# Fitting a helical minibinder to a DUF1376 protein

How can a small helical protein grip a surface that mixes tiny alanines, bulky aromatic rings and polar groups? Nonpolar patches need close cover, while polar atoms that lose their water need new partners. This is the problem posed by a site on a DUF1376 domain-containing protein from Oxalobacteraceae.

Target sequence: MVATRKKKADIWMPLYVSDYLAATMHLSAEQHGAYLLLLMVAWKSEGRLPNDPVQLQAISRLNPVRWKANEAALKAFFFVTSEYWINNRLREELAKANRITEAKARSGRKGAAARWQIDGERMPN

Starting binder, 65 residues: SELMEKLKKLVKEVVEEFKKKGREKDGKNFVETVEAFLKSIDQGNEAGIKFLIDNAKSQLKEVRQ

Predicted starting complex, target first:
Amino acid sequence: MVATRKKKADIWMPLYVSDYLAATMHLSAEQHGAYLLLLMVAWKSEGRLPNDPVQLQAISRLNPVRWKANEAALKAFFFVTSEYWINNRLREELAKANRITEAKARSGRKGAAARWQIDGERMPN
Amino acid sequence: SELMEKLKKLVKEVVEEFKKKGREKDGKNFVETVEAFLKSIDQGNEAGIKFLIDNAKSQLKEVRQ
């Protein structure tokens, strides 16, 4: 479904370098890669991932053997329920990003609404 | 350590808030997550403990809303 509100969160995700490095000092390069992939997909998915090993393996690009070896270390960064792996810090940042994007879109829409009728079908050019 | 005491206090608060909301399973799950993370880091990893503290603060905010 084409949503009337397109979130800029799909374009970029804030990564606080110092915070990330500090919290992940114990991770291997493989775990960093998997963790970042999980975070980026969660960012695009309202801060949560399906609690489904097959989907998580596909997202993190770990085969079943590597997933089993790394699952515990990755899982520890999330609040896990029967349905989801949730990152509440990420949900807070997503909510902040969406609020700012909506405020800017609302402001720009007010100005564009005054001229909307003239430019509507020619905007693709 | 002082960071560990802060963490223990926050985890206790999160568990109590989950209990108040009838979400005891989520509280147990949260404790297990904290314990798993602590097991994955060295005892002197203050940055890891600070991450858990920040995570607990975020969880507390979520459960209270």

Every structure and binding outcome here is computed, and none comes from an experiment. Each variant is built on and compared with the baseline, the best design so far. Target residues are labelled as such, and all others belong to the binder.

## F30W, F37A, S58E and E62I

On helix 2, F30 touches target F79, and F37 meets target H26, A76 and F77. On helix 3, S58 and E62 lie against target N88, with S58 hydrogen bonding to target E92.

The mutations are predicted to weaken binding greatly, and no reliable pose emerges. Removing the F37 ring plausibly leaves a cavity, though any of the four could contribute.

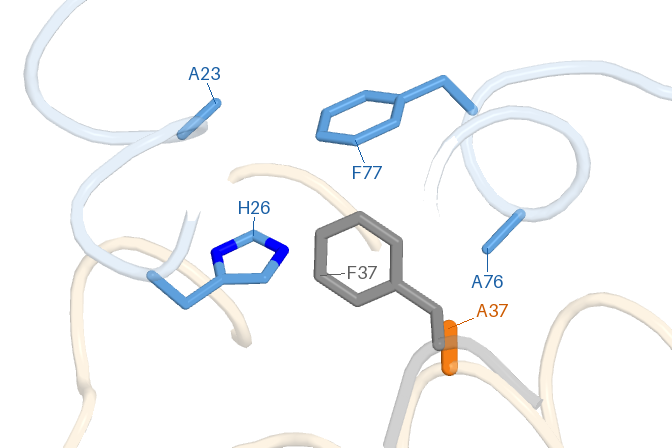
F37A overlaid on the baseline pose, with the old side chain gray, the new one orange and target A23, H26, A76 and F77 blue. Throughout, dashed lines are the polar contacts of just the one model drawn; some don't hold up in repeat predictions, and the text doesn't count them.

## F18A, T33N and S40L

F18 on helix 1 rests against target F79. On helix 2, T33 contacts target A76 and S40 grazes target H26.

Predicted affinity is lower. The binder's placement is uncertain, but alanine may leave target F79 poorly covered.

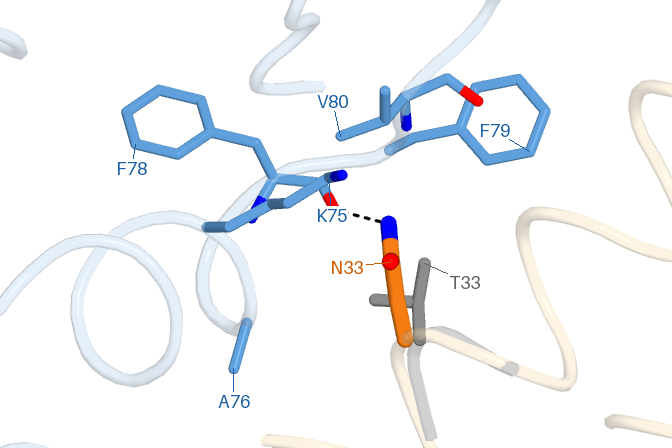
T33N near target K75, A76, F78, F79 and V80.

## F18L, N29R and F37N

F18 contacts target F79, N29 on helix 2 hydrogen bonds to the backbone of target V80, and F37 sits among target H26, A76 and F77.

This variant is predicted to bind far worse, with no dependable pose. Small, polar asparagine probably suits the ring's largely nonpolar surroundings poorly.

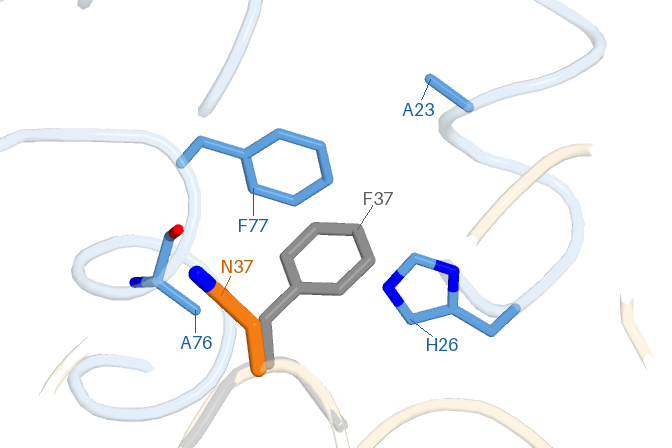
F37N overlaid on the baseline pose, beside target A23, H26, A76 and F77.

## F51L, S58V and K61H

Along helix 3, F51 covers target A23 and F77, S58 contacts target N88 and E92, and K61 just reaches target E92.

The combination is computed to be strongly unfavorable. Its contacts cannot be assigned, although lost aromatic surface and valine's low helix propensity are both candidate causes.

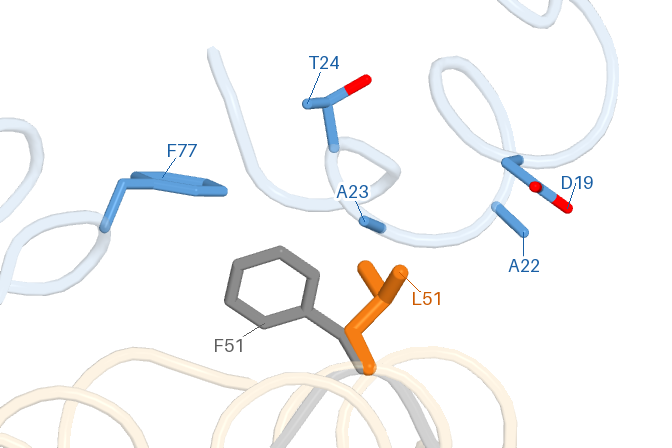
F51L on the baseline pose, near target A22, A23 and F77.

## D26E, F37Y and Q59T

D26 on helix 2 and Q59 on helix 3 touch target F79, and Q59 hydrogen bonds to target N88. F37 faces target H26, A76 and F77.

Together these mutations are expected to hurt. Without a trustworthy pose, contacts cannot explain why.

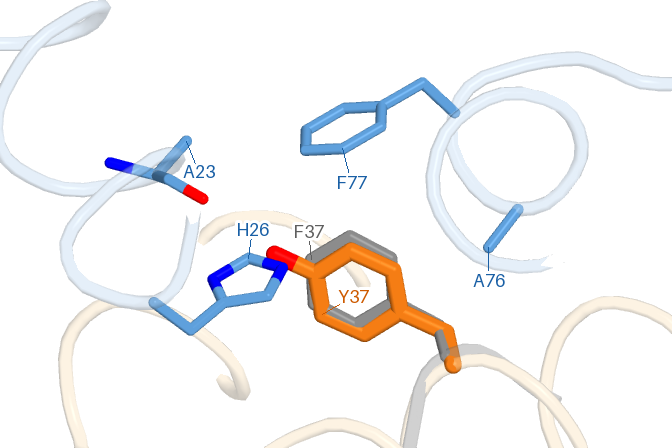
F37Y superimposed on the baseline pose, with target A23, H26, A76 and F77.

## D26E, N29K, F37M and F51Y

D26 touches target F79, N29 bonds to the backbone of target V80, and F37 and F51 share target F77.

Predicted affinity is much lower, and the arrangement is unresolved. Altering both phenylalanines may spoil their joint fit around the target's ring.

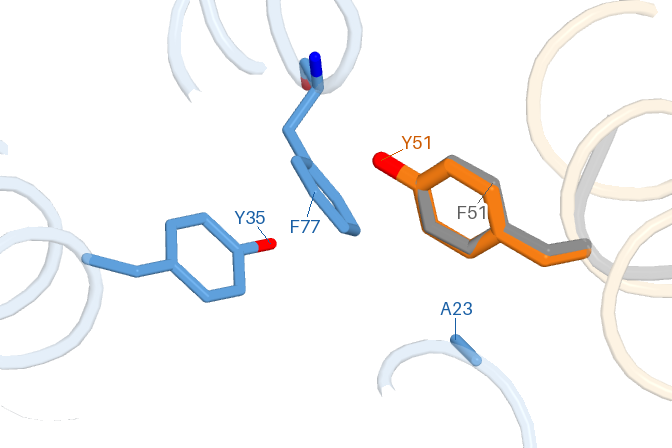
F51Y on the baseline pose, near target A23, Y35 and F77.

## F30Y, S40I, F51R and E62P

F30 meets target F79, S40 skims target H26, F51 covers target A23 and F77, and E62 touches target N88.

The variant is predicted to bind worse and has no clear pose. Arginine brings charge to a nonpolar patch and proline disrupts helical hydrogen bonding, so either could be responsible.

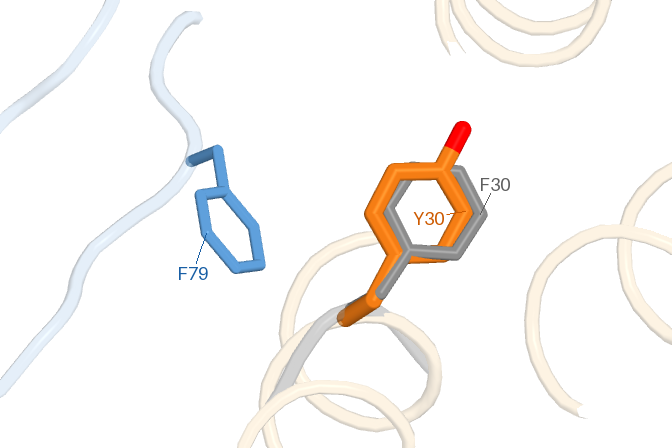
F30Y overlaid on the baseline pose, beside target F79.

## F18L, F37Y and S58A

F18 contacts target F79, while F37 contacts target H26, A76 and F77. S58 touches target N88 and hydrogen bonds to target E92.

These mutations are predicted to strengthen binding greatly, and all three enter the baseline.

L18 still reaches target F79. Y37 keeps the ring's contacts and adds a hydrogen bond to the backbone of target A23. A58 gives up serine's bond but nestles against target N88 and R89. Tyrosine may anchor the ring while alanine steadies the helix. Neither effect is isolated, and F18L and F37Y each appear earlier in unfavorable combinations, so accompanying mutations matter.

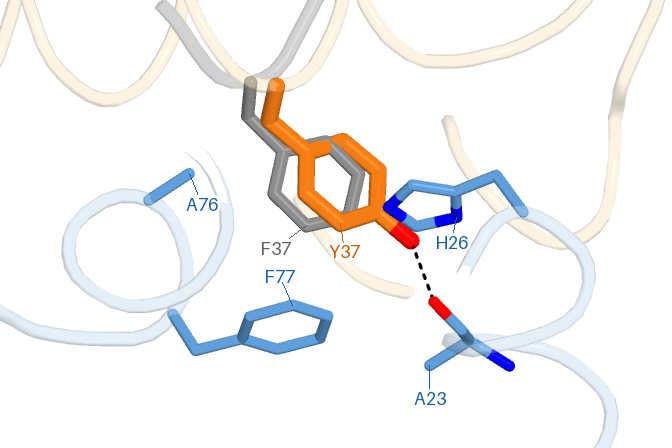
F37Y among target A23, H26, A76 and F77.

## F51L

The F51 ring lies against target A23 and F77. Replacing it with leucine is computed to be highly unfavorable.

L51 touches the same residues, so the list of contacts does not explain the loss. A broad, flat ring probably fits here better than a branched chain. Because this mutation stands alone, it shows that hydrophobicity is not enough at this position.

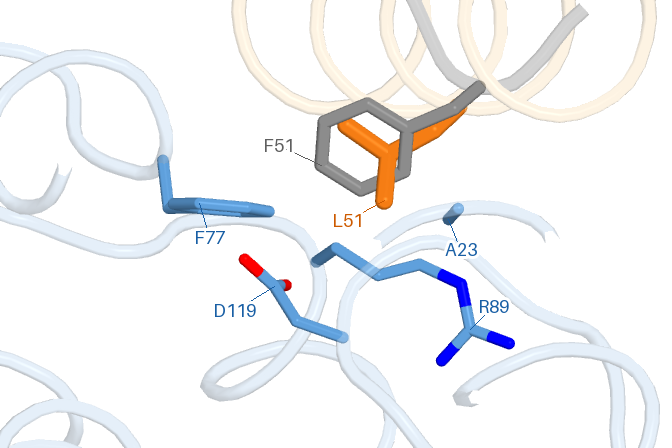
F51L with target A23, F77, R89 and D119.

## Y37I, Q59F and K61W

Y37 bonds to the backbone of target A23 and touches target H26, A76 and F77. Q59 engages target F79 and N88, and K61 brushes target E92.

Predicted affinity falls sharply, leaving no credible pose. Isoleucine and phenylalanine cannot supply the side-chain hydrogen bonds they replace, which may contribute.

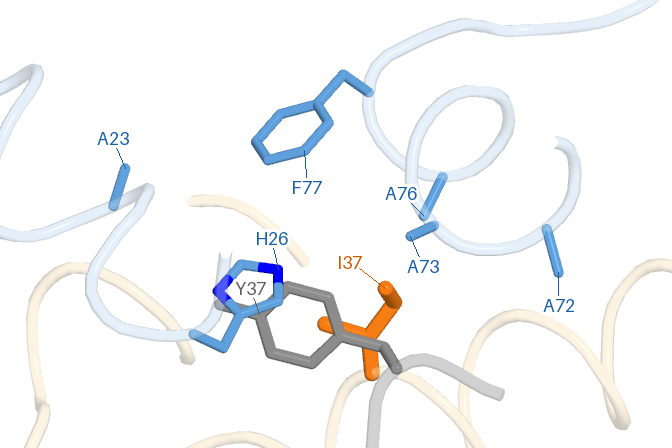
Y37I near target A23, H26, A76 and F77.

## R23Y, S40D and E62I

Loop residue R23 grazes target F79 and T81. In this baseline S40 hydrogen bonds to target H26, and E62 touches target N88.

The set is expected to hurt considerably. The geometry is too uncertain to reveal a cause.

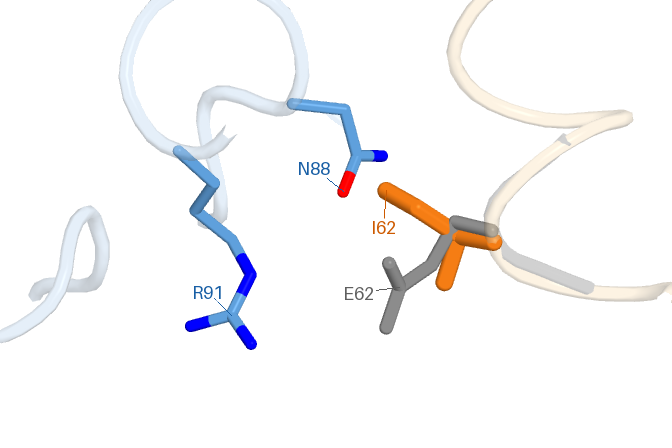
E62I on the baseline pose, beside target N88 and R91.

## T33V, Y37I, F51R and K61N

T33 contacts target A76, Y37 and F51 both engage target A23 and F77, and K61 lightly touches target E92.

Much weaker binding is predicted, without a settled pose. Losing both rings and adding charge likely undermines the packing around target F77.

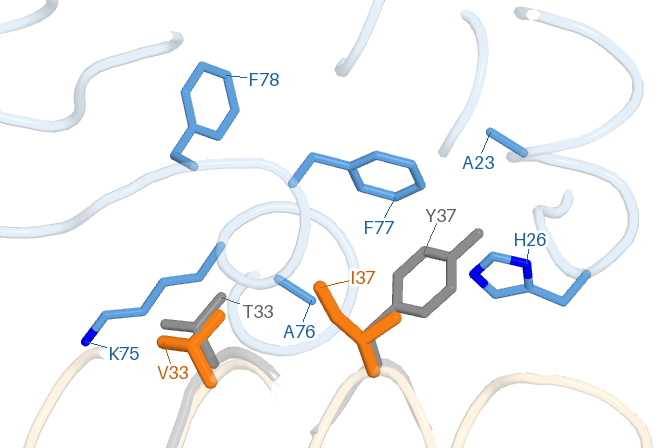
Y37I and T33V overlaid on the baseline pose, near target A23, H26, K75, A76 and F77.

## I41V, Q59P, K61M and E62P

Loop residue I41 touches target H26. Q59 and E62 contact target N88, Q59 also meets target F79, and K61 skims target E92.

This variant is predicted to bind far worse. It cannot be placed reliably, and two prolines probably distort the end of helix 3.

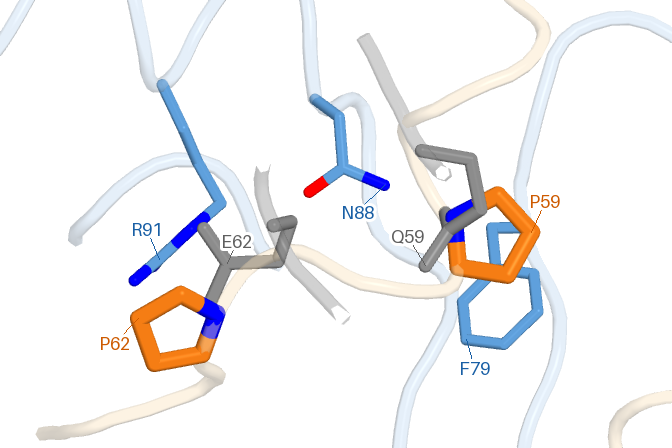
Q59P and E62P on the baseline pose, with target F79, N88 and R91.

## R23K, Y37W, A47S and F51R

R23 brushes target F79 and T81, A47 on helix 3 meets target A22, and Y37 and F51 share target A23 and F77.

The mutations are computed to be very unfavorable, and the pose is doubtful. Tryptophan may be too bulky, and arginine again replaces a nonpolar ring.

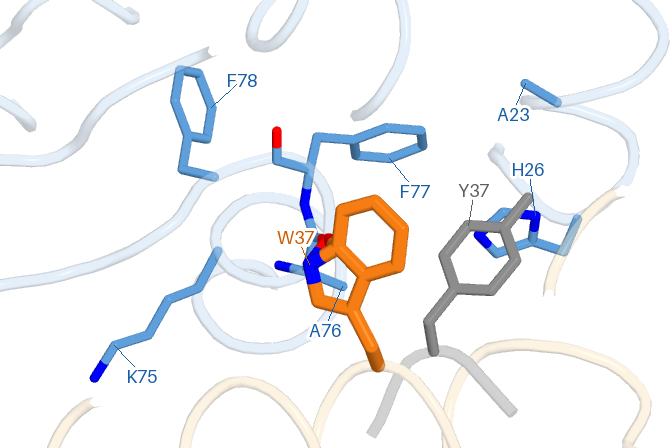
Y37W among target A23, H26, A76 and F77.

## A36T

A36 on helix 2 makes only glancing contact with target A76. Threonine here is expected to help, and it joins the baseline.

T36 rests against target A72 and A76, while the hydrogen bond between S40 and target H26 disappears. The larger side chain seems to fill space over the small alanines, outweighing that loss.

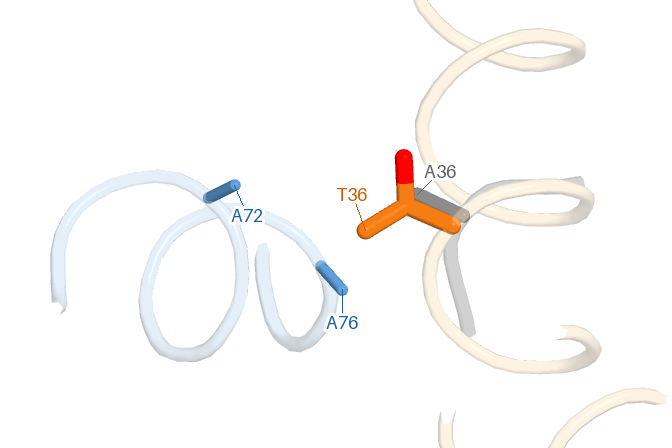
A36T beside target A72 and A76.

## N29Y, F30L, N45W and Q59Y

N29 bonds to the backbone of target V80, and loop residue N45 grazes target M25. F30 and Q59 touch target F79, with Q59 also bonding to target N88.

Predicted affinity is far lower, with no convincing placement. Three new aromatic side chains may crowd the interface just as F30's ring is removed.

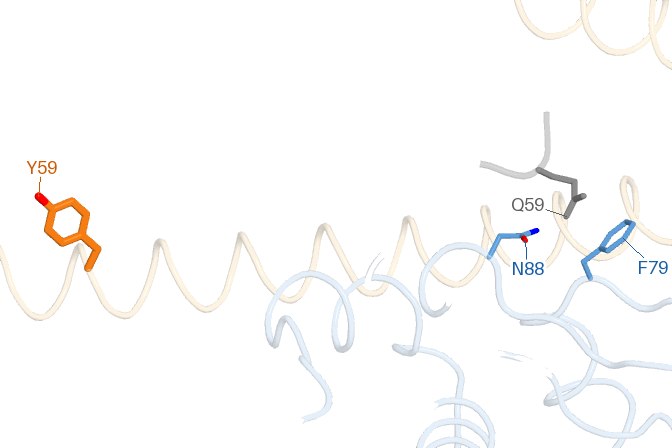
Q59Y superimposed on the baseline pose, near target F79 and N88.

## N29T, S40L, Q59T and E62Y

N29 bonds to the backbone of target V80, and S40 lies against target H26. Q59 touches target F79 and bonds to target N88, which E62 also contacts.

The variant is predicted to bind better, and all four mutations are kept.

T29 trades its hydrogen bond for packing against target V80, L40 spans target H26 and A73, and T59 preserves glutamine's interactions. Y62 reaches across target F79, I86, N88 and R91. Elsewhere, A58 regains contact with target R89, and V63 meets target F79 as D26 leaves it. Broader nonpolar cover is a likely reason, but no single mutation can take the credit.

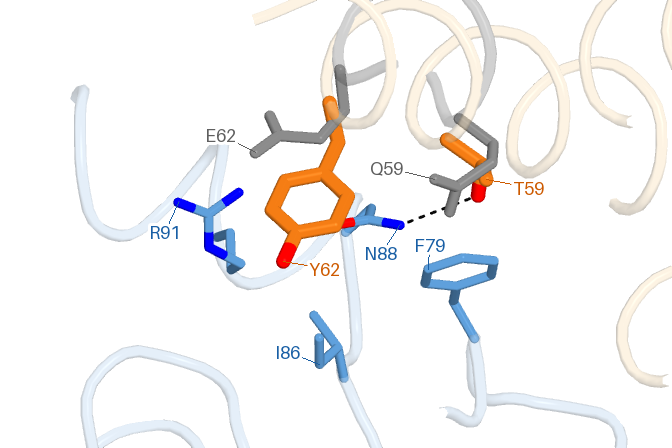
E62Y and Q59T with target F79, I86, N88 and R91.

## What the target asks of a binder

The best design carries F18L, N29T, A36T, F37Y, S40L, S58A, Q59T and E62Y. It is predicted to bind far better than the start, with a confidently modelled interface.

Final sequence: SELMEKLKKLVKEVVEELKKKGREKDGKTFVETVETYLKLIDQGNEAGIKFLIDNAKATLKYVRQ

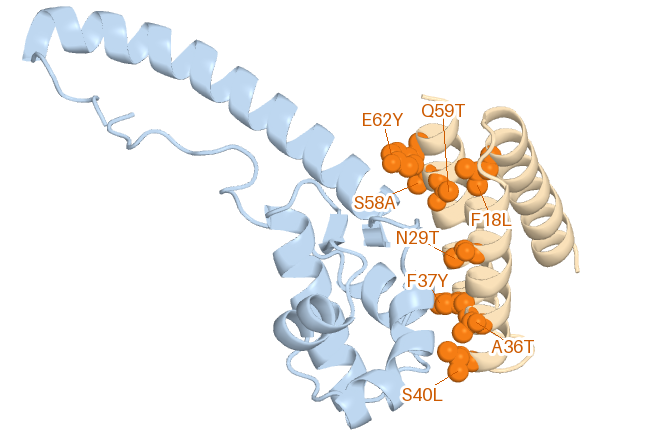
The final complex, with the target pale blue, the binder pale orange and the mutated side chains as orange spheres.

The predictions favor two aromatic rings around target F77. One is phenylalanine at 51, where even leucine is costly. The other is tyrosine at 37, which also bonds to the backbone of target A23. Around target F79, they favor largely nonpolar cover from L18, F30, T59, Y62 and V63.

Nearby, the favored design has T36 and L40 covering target A72 and A73, and a small alanine at 58. Its polar anchors include T59's hydrogen bond to target N88 and D54's salt bridge with target R89.

The predictions disfavor combinations that strip the ring from 37, put charge at 51 or place proline in helix 3. Only F51L and A36T are tested alone, so the other preferences are best read as properties of combinations.